Mutating an antibody Fv against a homeodomain-like protein

The target is a homeodomain-like domain-containing protein from Bacilli, or one domain of it: MFPYRLILELQGEEERSLRSIAAMTHHSRQKVTEVIRLAEKRGLKCPLDEEMTDPWIEDFLYPEKKLEASGRHVIDFDYYRKMMPT

The starting Fv (chains H: and L:, each numbered sequentially; target residues take no prefix): VH: EVQLQQSGPELVKPGASVKMSCKASGYVSITDLINWVKQSHGKSLEWIGRILPVLGPTFYNQKFKGKATLTVDKSSRTAHMELRSLTSADSALYFCVRMPEVDDPKPSYWGQGTTVTVSS VL: DILLTQSPAILSVSPGERVSFSCRASQSIRKYLHWYQQRTNGSPRLVIKYASTLESGIPSRFSGSGSGTDFTLSINSVESEDIADYYCQQSRQSPYTFGGGTKLEIK

Structure prediction before any mutation:
């Protein structure tokens, strides 16, 4: 599972640099920056509640991933639009 | 042109619970959030929390944990807020709100509000 | 929690005058400050977002300025339709909080 919670805690609680976080988590600086920026944009800030696990954070920041994993949209899913194209 | 339609006023007894609804009309993005705000008599505004309606993740103001529960009914595409253990302090006007997000061109909206009156 | 203090509680001006509303935060909220207008018996509506960005559909006589802790909403020529309560709200950190409001009256 992508380490969303660890990344956000390293930035928000330990105040690590983006380069340091990318090195510590073994992910690109670009992806780490994307997650941190999106969390700030949508108001997900430290301290994080116990229930905010990596799956919870993924659903909150990237709801399209869960919708794509469920397959093609049926008529009822047309009501919701992806924020980003597939 | 998104509008938030809220359920009608509630007159309830102390100790009871109430559940109100908020339904968006028009365009809804999968990233849209529904916030809830309490306006007390005397114009005080308090943020209760918010929910991502497409999947259900919630944030709460710690002050309202245990008082308010935010849910979504995906089949009716309706967000709900339940207030439990009502007291006279819970008598207020409750709004559902689409608040601004960074770099989001979509307009923000407030519902018309749901009045809750708690009386013996 | 971040406290937002609005002053004065009441502004009373003549039509056509410039008016300014003050909002002061208890700690830096950078640009994460929004202004709402609420007319009598109405719902609030967003007028300024992120300190200085005018919301779509809001008259250009409204403007916002400030960052950090001190913020100002201005109306450069007040009209009778501007009679309302005005609230600031911060989204820098949870919980989001509102100021106590400033009432605009026309003499």
């Amino acid at each position: 599972m992508f380490p969303y919670r660890l990344i956000l805690e390293l930035q928000g609680e330990e105040e690590r640099s983006l380069r340091s976080i990318a090195a510590m988590t073994h992910h690109s600086r670009q992806k780490v920056t994307e997650v941190i920026r999106l969390a700030e944009k949508r108001g997900l800030k430290c301290p994080l509640d116990e229930e905010m696990t990596d799956p919870w954070i993924e659903d909150f920041l990237y709801p399209e991933k869960k919708l794509e994993a469920s397959g093609r949209h049926v008529i009822d899913f047309d009501y919701y639009r992806k924020m980003m194209p597939t | 042109e998104v509008q938030l339609q809220q359920s009608g006023p509630e007159l309830v007894k102390p100790g009871a619970s109430v559940k109100m609804s908020c339904k968006a009309s028009g365009y809804v993005s999968i990233t849209d959030l529904i916030n809830w705000v309490k306006q007390s008599h005397g114009k005080s505004l308090e943020w209760i929390g918010r929910i991502l309606p497409v999947l259900g993740p919630t944030f709460y103001n710690q002050k309202f944990k245990g008082k308010a529960t935010l849910t979504v009914d995906k089949s009716s595409r309706t967000a709900h807020m339940e207030l439990r253990s009502l007291t006279s302090a819970d008598s207020a006007l409750y709004f559902c709100v689409r608040m601004p997000e960074v770099d989001d061109p979509k307009p923000s909206y407030w519902g018309q509000g749901t009045t809750v009156t708690v009386s013996s | 929690d971040i406290l937002l203090t609005q002053s004065p509680a009441i502004l009373s001006v003549s039509p056509g005058e410039r008016v300014s509303f003050s909002c002061r935060a208890s700690q830096s909220i950078r640009k994460y400050l929004h202004w709402y207008q609420q007319r009598t018996n109405g719902s609030p509506r967003l007028v300024i977002k992120y300190a200085s960005t005018l919301e779509s559909g809001i008259p250009s006589r409204f403007s916002g300025s400030g960052s950090g802790t001190d913020f100002t909403l201005s109306i450069n020529s007040v009209e009778s339709e501007d009679i309302a309560d005005y609230y600031c709200q911060q989204s820098r950190q949870s919980p989001y909080t509102f100021g106590g409001g400033t009432k605009l009256e026309i003499k």

All structures and outcomes here are computed predictions, not measurements.

1. The first candidate changes H:Val28 to Lys in CDR-H1, where the valine rests against Tyr80. It ranks far worse than the start. No reliable binding pose emerges, so a poor match between the long, charged lysine and this aromatic spot is only an inference.

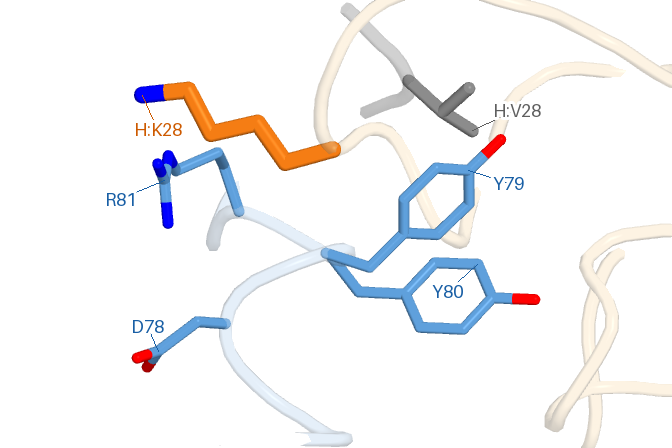
H:Val28 to Lys, overlaid on the earlier pose, with the old side chain gray, the new one orange and target residues Asp78 through Arg81 blue. Throughout, dashed lines are the polar contacts of just the one model drawn; only those that persist from model to model count as bonds in the text.

2. H:Phe59 to Asp replaces a CDR-H2 ring that lies against Leu44, Met52 and Trp56. The mutation is predicted to diminish binding sharply. The complex cannot be modelled with confidence, plausibly because burying a carboxylate in this hydrophobic patch is costly.

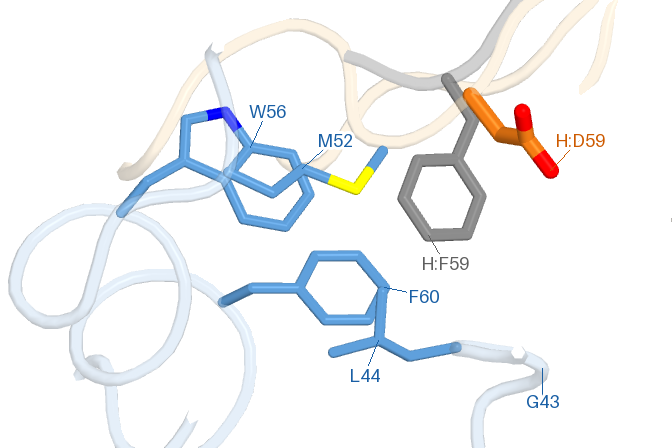
H:Phe59 to Asp, overlaid on the earlier pose, beside Leu44, Met52 and Trp56.

3. L:Pro95 to Tyr alters a CDR-L3 residue with no lasting target contact. The candidate ranks better and becomes the current lead. The tyrosine makes no stable contact either, but the pose shifts: L:Ser94 and the H:Thr58 backbone gain hydrogen bonds, while L:Arg30 loses its salt bridge to Glu40. Removing the proline may let the loop settle differently.

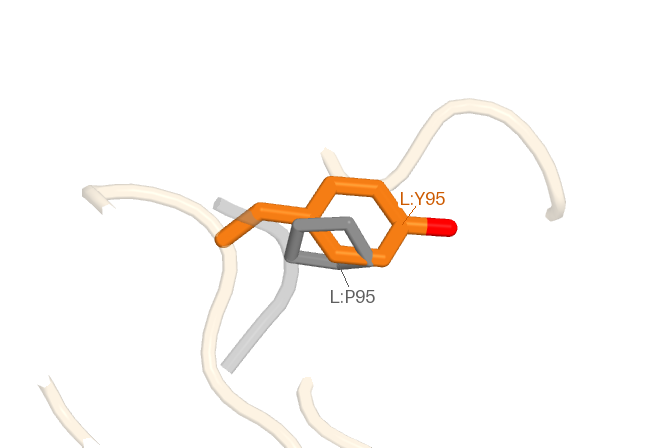
L:Pro95 to Tyr, with the old binder overlaid on the new pose and no target residue close enough to draw.

4. In CDR-H2, H:Pro57 to Leu changes a residue touching Trp56, Asp59 and Phe60. This is predicted to boost binding and joins the current lead. The pose shifts again, yet leucine keeps the same partners, suggesting that its longer, more flexible side chain fits them better.

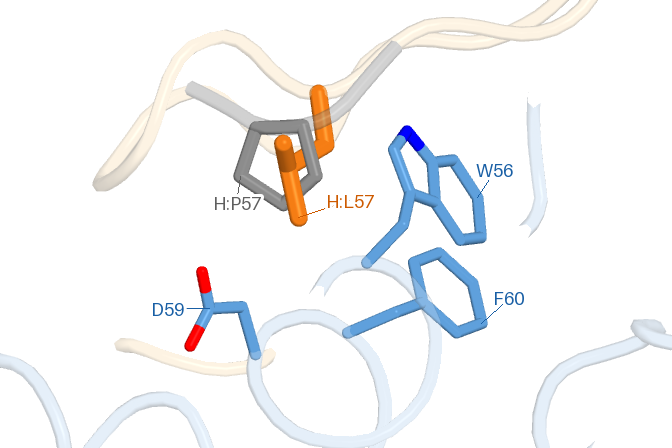
H:Pro57 to Leu beside Trp56, Asp59 and Phe60.

5. This candidate pairs H:Leu52 to Ile with L:Arg92 to Gly. The leucine contacts Phe60 and Pro63, and the arginine grazes Lys45. The pair ranks worse. Isoleucine keeps Phe60 but loses Pro63, and glycine remains marginal. Poorer packing or a looser light-chain loop could be responsible.

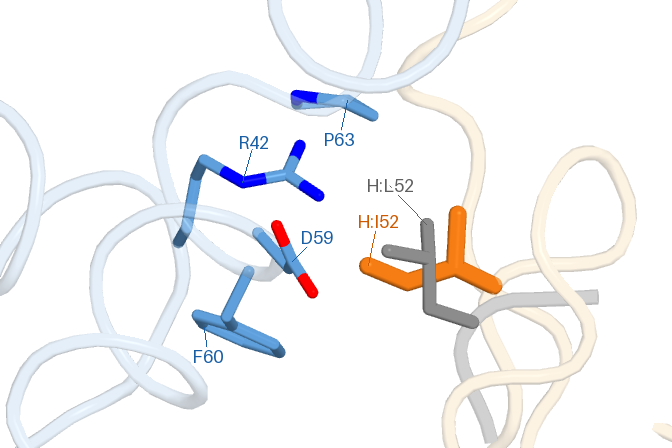
H:Leu52 to Ile near Phe60 and Pro63.

6. H:Tyr27 to Glu comes with H:Pro53 to Leu. The tyrosine now leans on Met83, while the proline has no regular partner. Together they rank better, and both enter the current lead. Neither new residue holds the target, but H:Ser29 gains Met83, H:Ile30 gains Pro63 and H:Phe59 gains Leu44, as H:Leu52 loses its packing. The benefit looks indirect and cannot be assigned to either mutation.

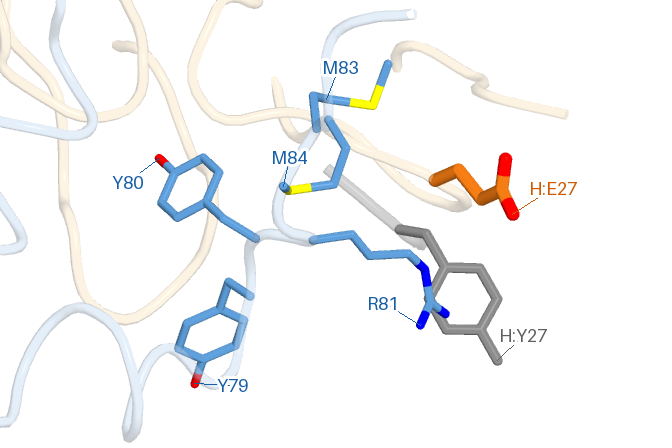
H:Tyr27 to Glu near Tyr80, Arg81 and Met83.

7. H:Leu57 to Ile places an isomer where leucine meets Trp56, Asp59 and Phe60. It is predicted to diminish binding. Those partners remain, though H:Val54 loses Tyr80 amid other rearrangements. Branching next to the backbone may suit this site less well.

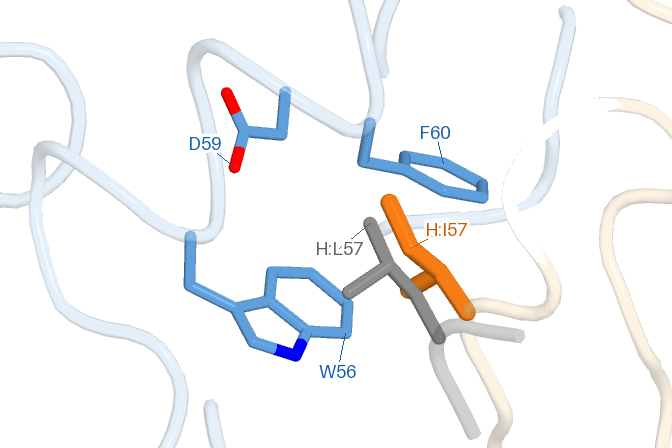
H:Leu57 to Ile beside Trp56, Asp59 and Phe60.

8. Next come H:Thr31 to Asp and, in CDR-H3, H:Val102 to Ile. The threonine sits against Arg42, while the valine touches Lys41 and hydrogen-bonds to it through its own backbone. The candidate ranks worse. Aspartate only brushes Arg42, forming no salt bridge, and isoleucine trades Lys41 for Glu40. Either lost grip could explain the decline.

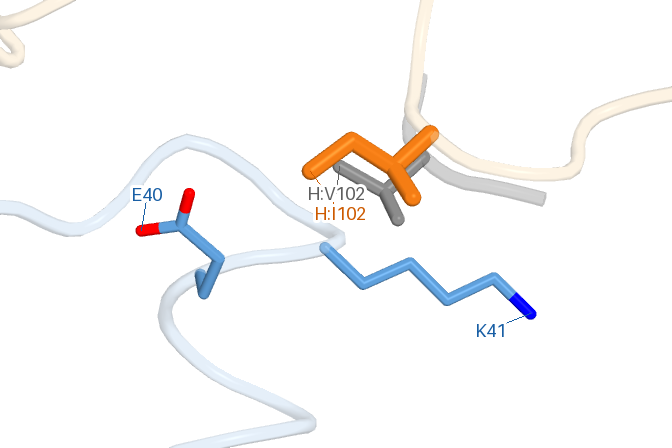
H:Val102 to Ile beside Glu40 and Lys41.

9. L:Tyr32 to Phe accompanies L:Tyr95 to Gly. The first tyrosine touches and hydrogen-bonds to Glu40, and the second skims Pro47, Leu48 and Asp49. Predicted binding hardly changes, so the current lead stays. Phenylalanine keeps the packing without the hydrogen bond, glycine has no stable contact, and L:Ser94 loses its hydrogen bonds. A restored salt bridge from L:Arg30 to Glu40 may compensate.

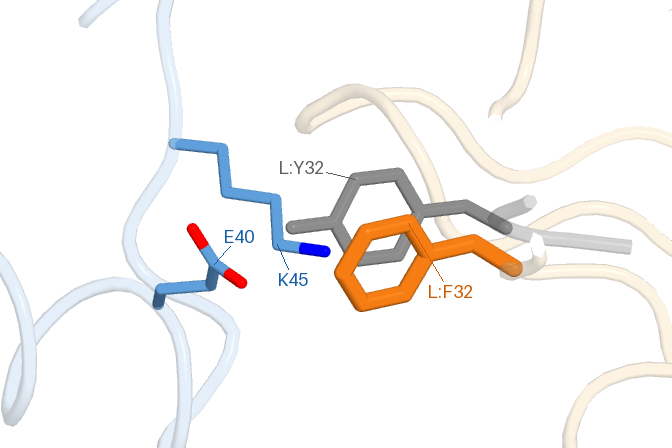
L:Tyr32 to Phe near Glu40 and Lys45.

10. H:Leu33 to Val shortens a CDR-H1 side chain that reaches Phe60. This candidate ranks far worse. Valine makes no lasting contact, and although H:Leu52 picks up Phe60, leucine's reach from position 33 appears hard to replace.

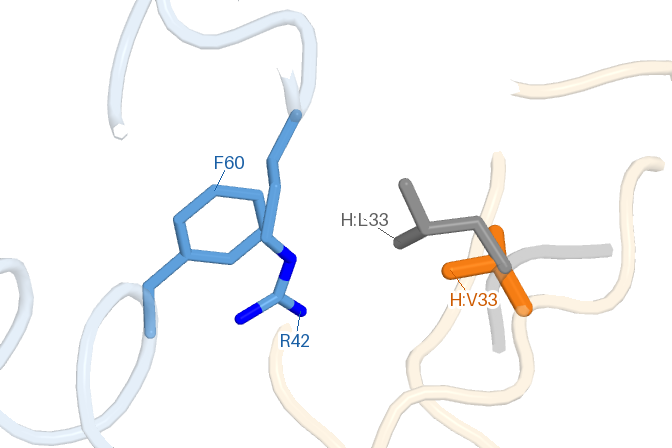
H:Leu33 to Val near Arg42 and Phe60.

11. H:Val28 to Ile enlarges a residue now in only glancing contact with Tyr79 and Tyr80. It ranks about level and is not kept. Isoleucine finds no consistent partner, suggesting that this edge position tolerates a similar hydrophobic residue without rewarding it.

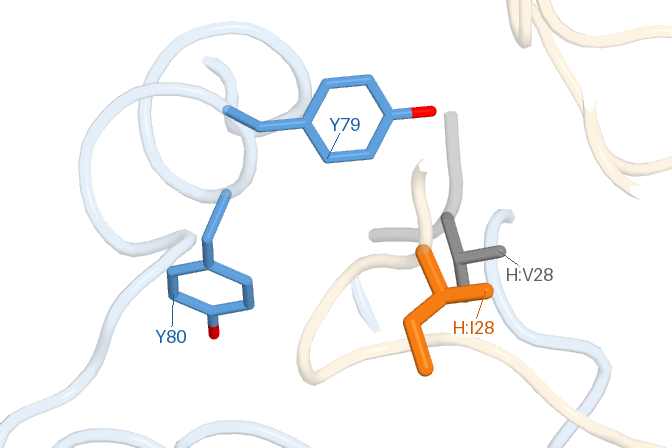
H:Val28 to Ile near Tyr79 and Tyr80.

12. H:Phe59 to Thr is combined with L:Ser94 to Arg. The ring spans Leu44, Met52, Trp56 and Phe60, and the serine hydrogen-bonds to the backbone of Gly43 and Lys45. The combination is predicted to diminish binding. Threonine retains only Met52, while arginine switches to Pro47 and a salt bridge with Asp49. Lost aromatic packing probably outweighs these gains, though the effects are not separated.

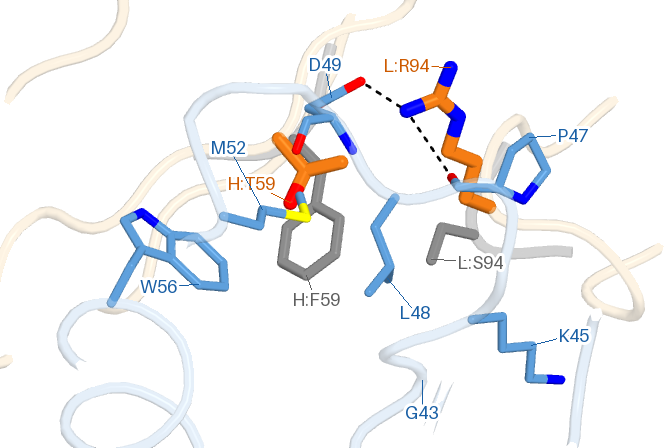
L:Ser94 to Arg and H:Phe59 to Thr among Pro47, Asp49, Met52 and Trp56.

13. H:Thr58 to Val swaps a hydroxyl for a methyl at the fringe of Trp56. The ranking is essentially unchanged, and the current lead stands. Valine is just as peripheral, so this side chain probably contributes little.

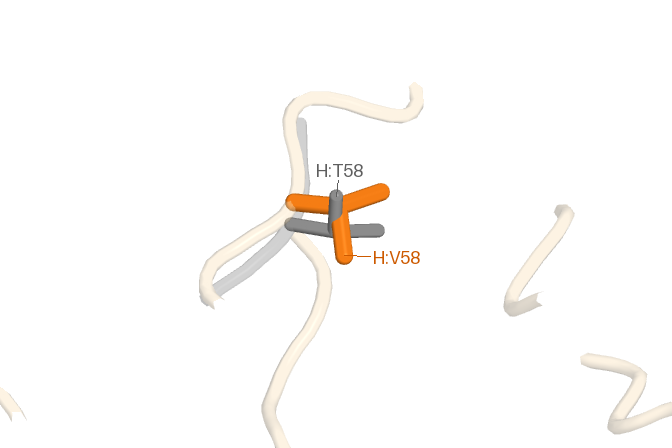
H:Thr58 to Val, with no target residue close enough to draw.

14. H:Leu57 to Arg brings a positive charge to where leucine contacts Trp56, Asp59 and Phe60. It is predicted to diminish binding greatly. No trustworthy pose results. Despite the nearby Asp59, this largely aromatic surface seems to prefer a nonpolar partner.

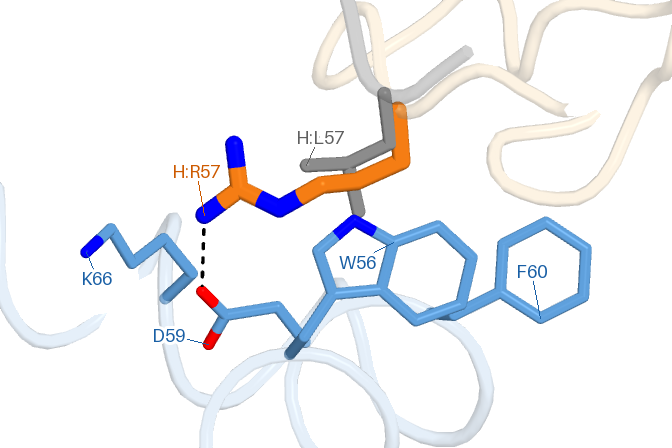
H:Leu57 to Arg near Trp56, Asp59, Phe60 and Lys66.

15. H:Thr31 to Trp puts a large ring where threonine meets Arg42. The candidate ties with the current lead and is set aside. Tryptophan touches Arg42, Pro63, Tyr79 and Tyr80, and its backbone hydrogen-bonds to Arg42. However, H:Ser29 loses Met83 and H:Val54 loses Tyr80, so gains and losses may cancel.

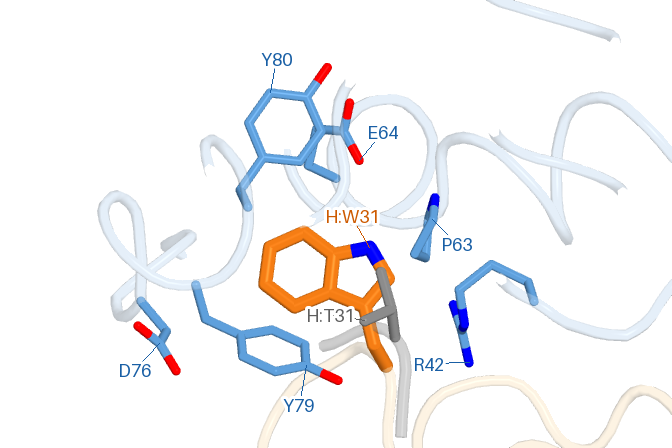
H:Thr31 to Trp among Arg42, Pro63, Tyr79 and Tyr80.

16. H:Leu55 to Ala trims a CDR-H2 side chain lying across Asp59, Pro63 and Lys66. It ranks much worse. Alanine scarcely reaches Pro63 and misses the others, probably leaving this helical surface poorly covered.

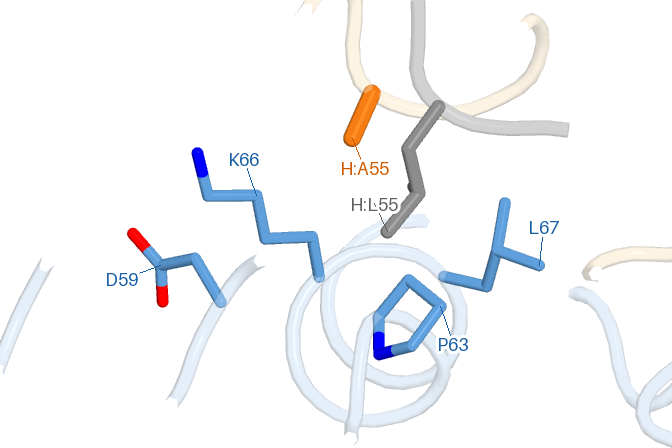
H:Leu55 to Ala near Asp59, Pro63 and Lys66.

17. L:Tyr96 to Ser removes a CDR-L3 ring in faint contact with Gly43. Predicted binding stays about the same, and the mutation is not adopted. Serine has no stable contact and H:Arg50 loses its hydrogen bond to the Gly43 backbone, suggesting that neither ring nor bond is essential.

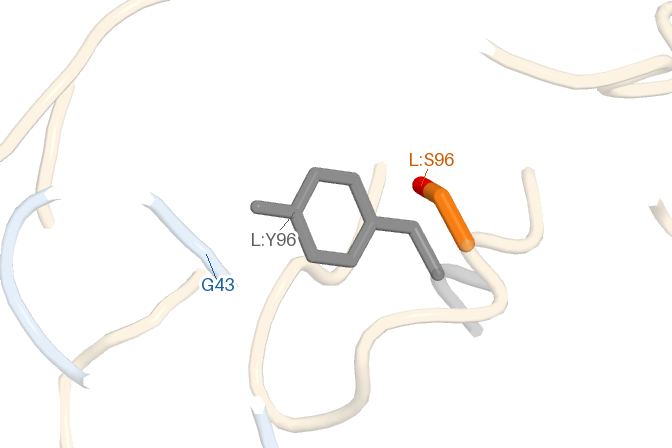
L:Tyr96 to Ser near Gly43.

The best design is candidate 6, carrying L:Pro95 to Tyr, H:Pro57 to Leu, H:Tyr27 to Glu and H:Pro53 to Leu. It ranks far better than the start, with a confidently predicted interface.

Its sequence is: VH: EVQLQQSGPELVKPGASVKMSCKASGEVSITDLINWVKQSHGKSLEWIGRILLVLGLTFYNQKFKGKATLTVDKSSRTAHMELRSLTSADSALYFCVRMPEVDDPKPSYWGQGTTVTVSS VL: DILLTQSPAILSVSPGERVSFSCRASQSIRKYLHWYQQRTNGSPRLVIKYASTLESGIPSRFSGSGSGTDFTLSINSVESEDIADYYCQQSRQSYYTFGGGTKLEIK

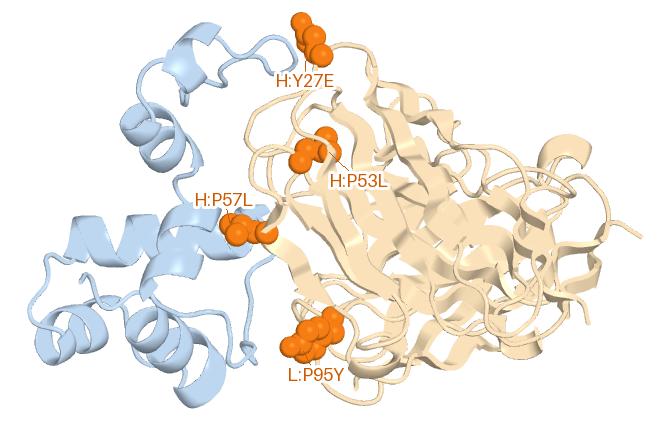
The final complex, with the target pale blue, the binder pale orange and the mutated side chains as orange spheres.

The predictions favor a binder that covers the target's surface from Trp56 to Lys66, along with Leu44 and Met52, with well-fitted hydrophobic side chains: leucines at H:33, H:55 and H:57, and phenylalanine at H:59. Polar contacts around Glu40 to Lys45 border this core, and some appear exchangeable. Every improvement includes replacing a loop proline, which hints that loop shape matters even without direct contact.

There is some latitude at H:28, H:31, H:58 and L:96, although extra contacts alone need not improve the ranking. The predictions argue against the charged residues tried at H:28, H:57 and H:59, against shortening H:Leu33 or H:Leu55, and against treating isoleucine as equivalent to H:Leu57.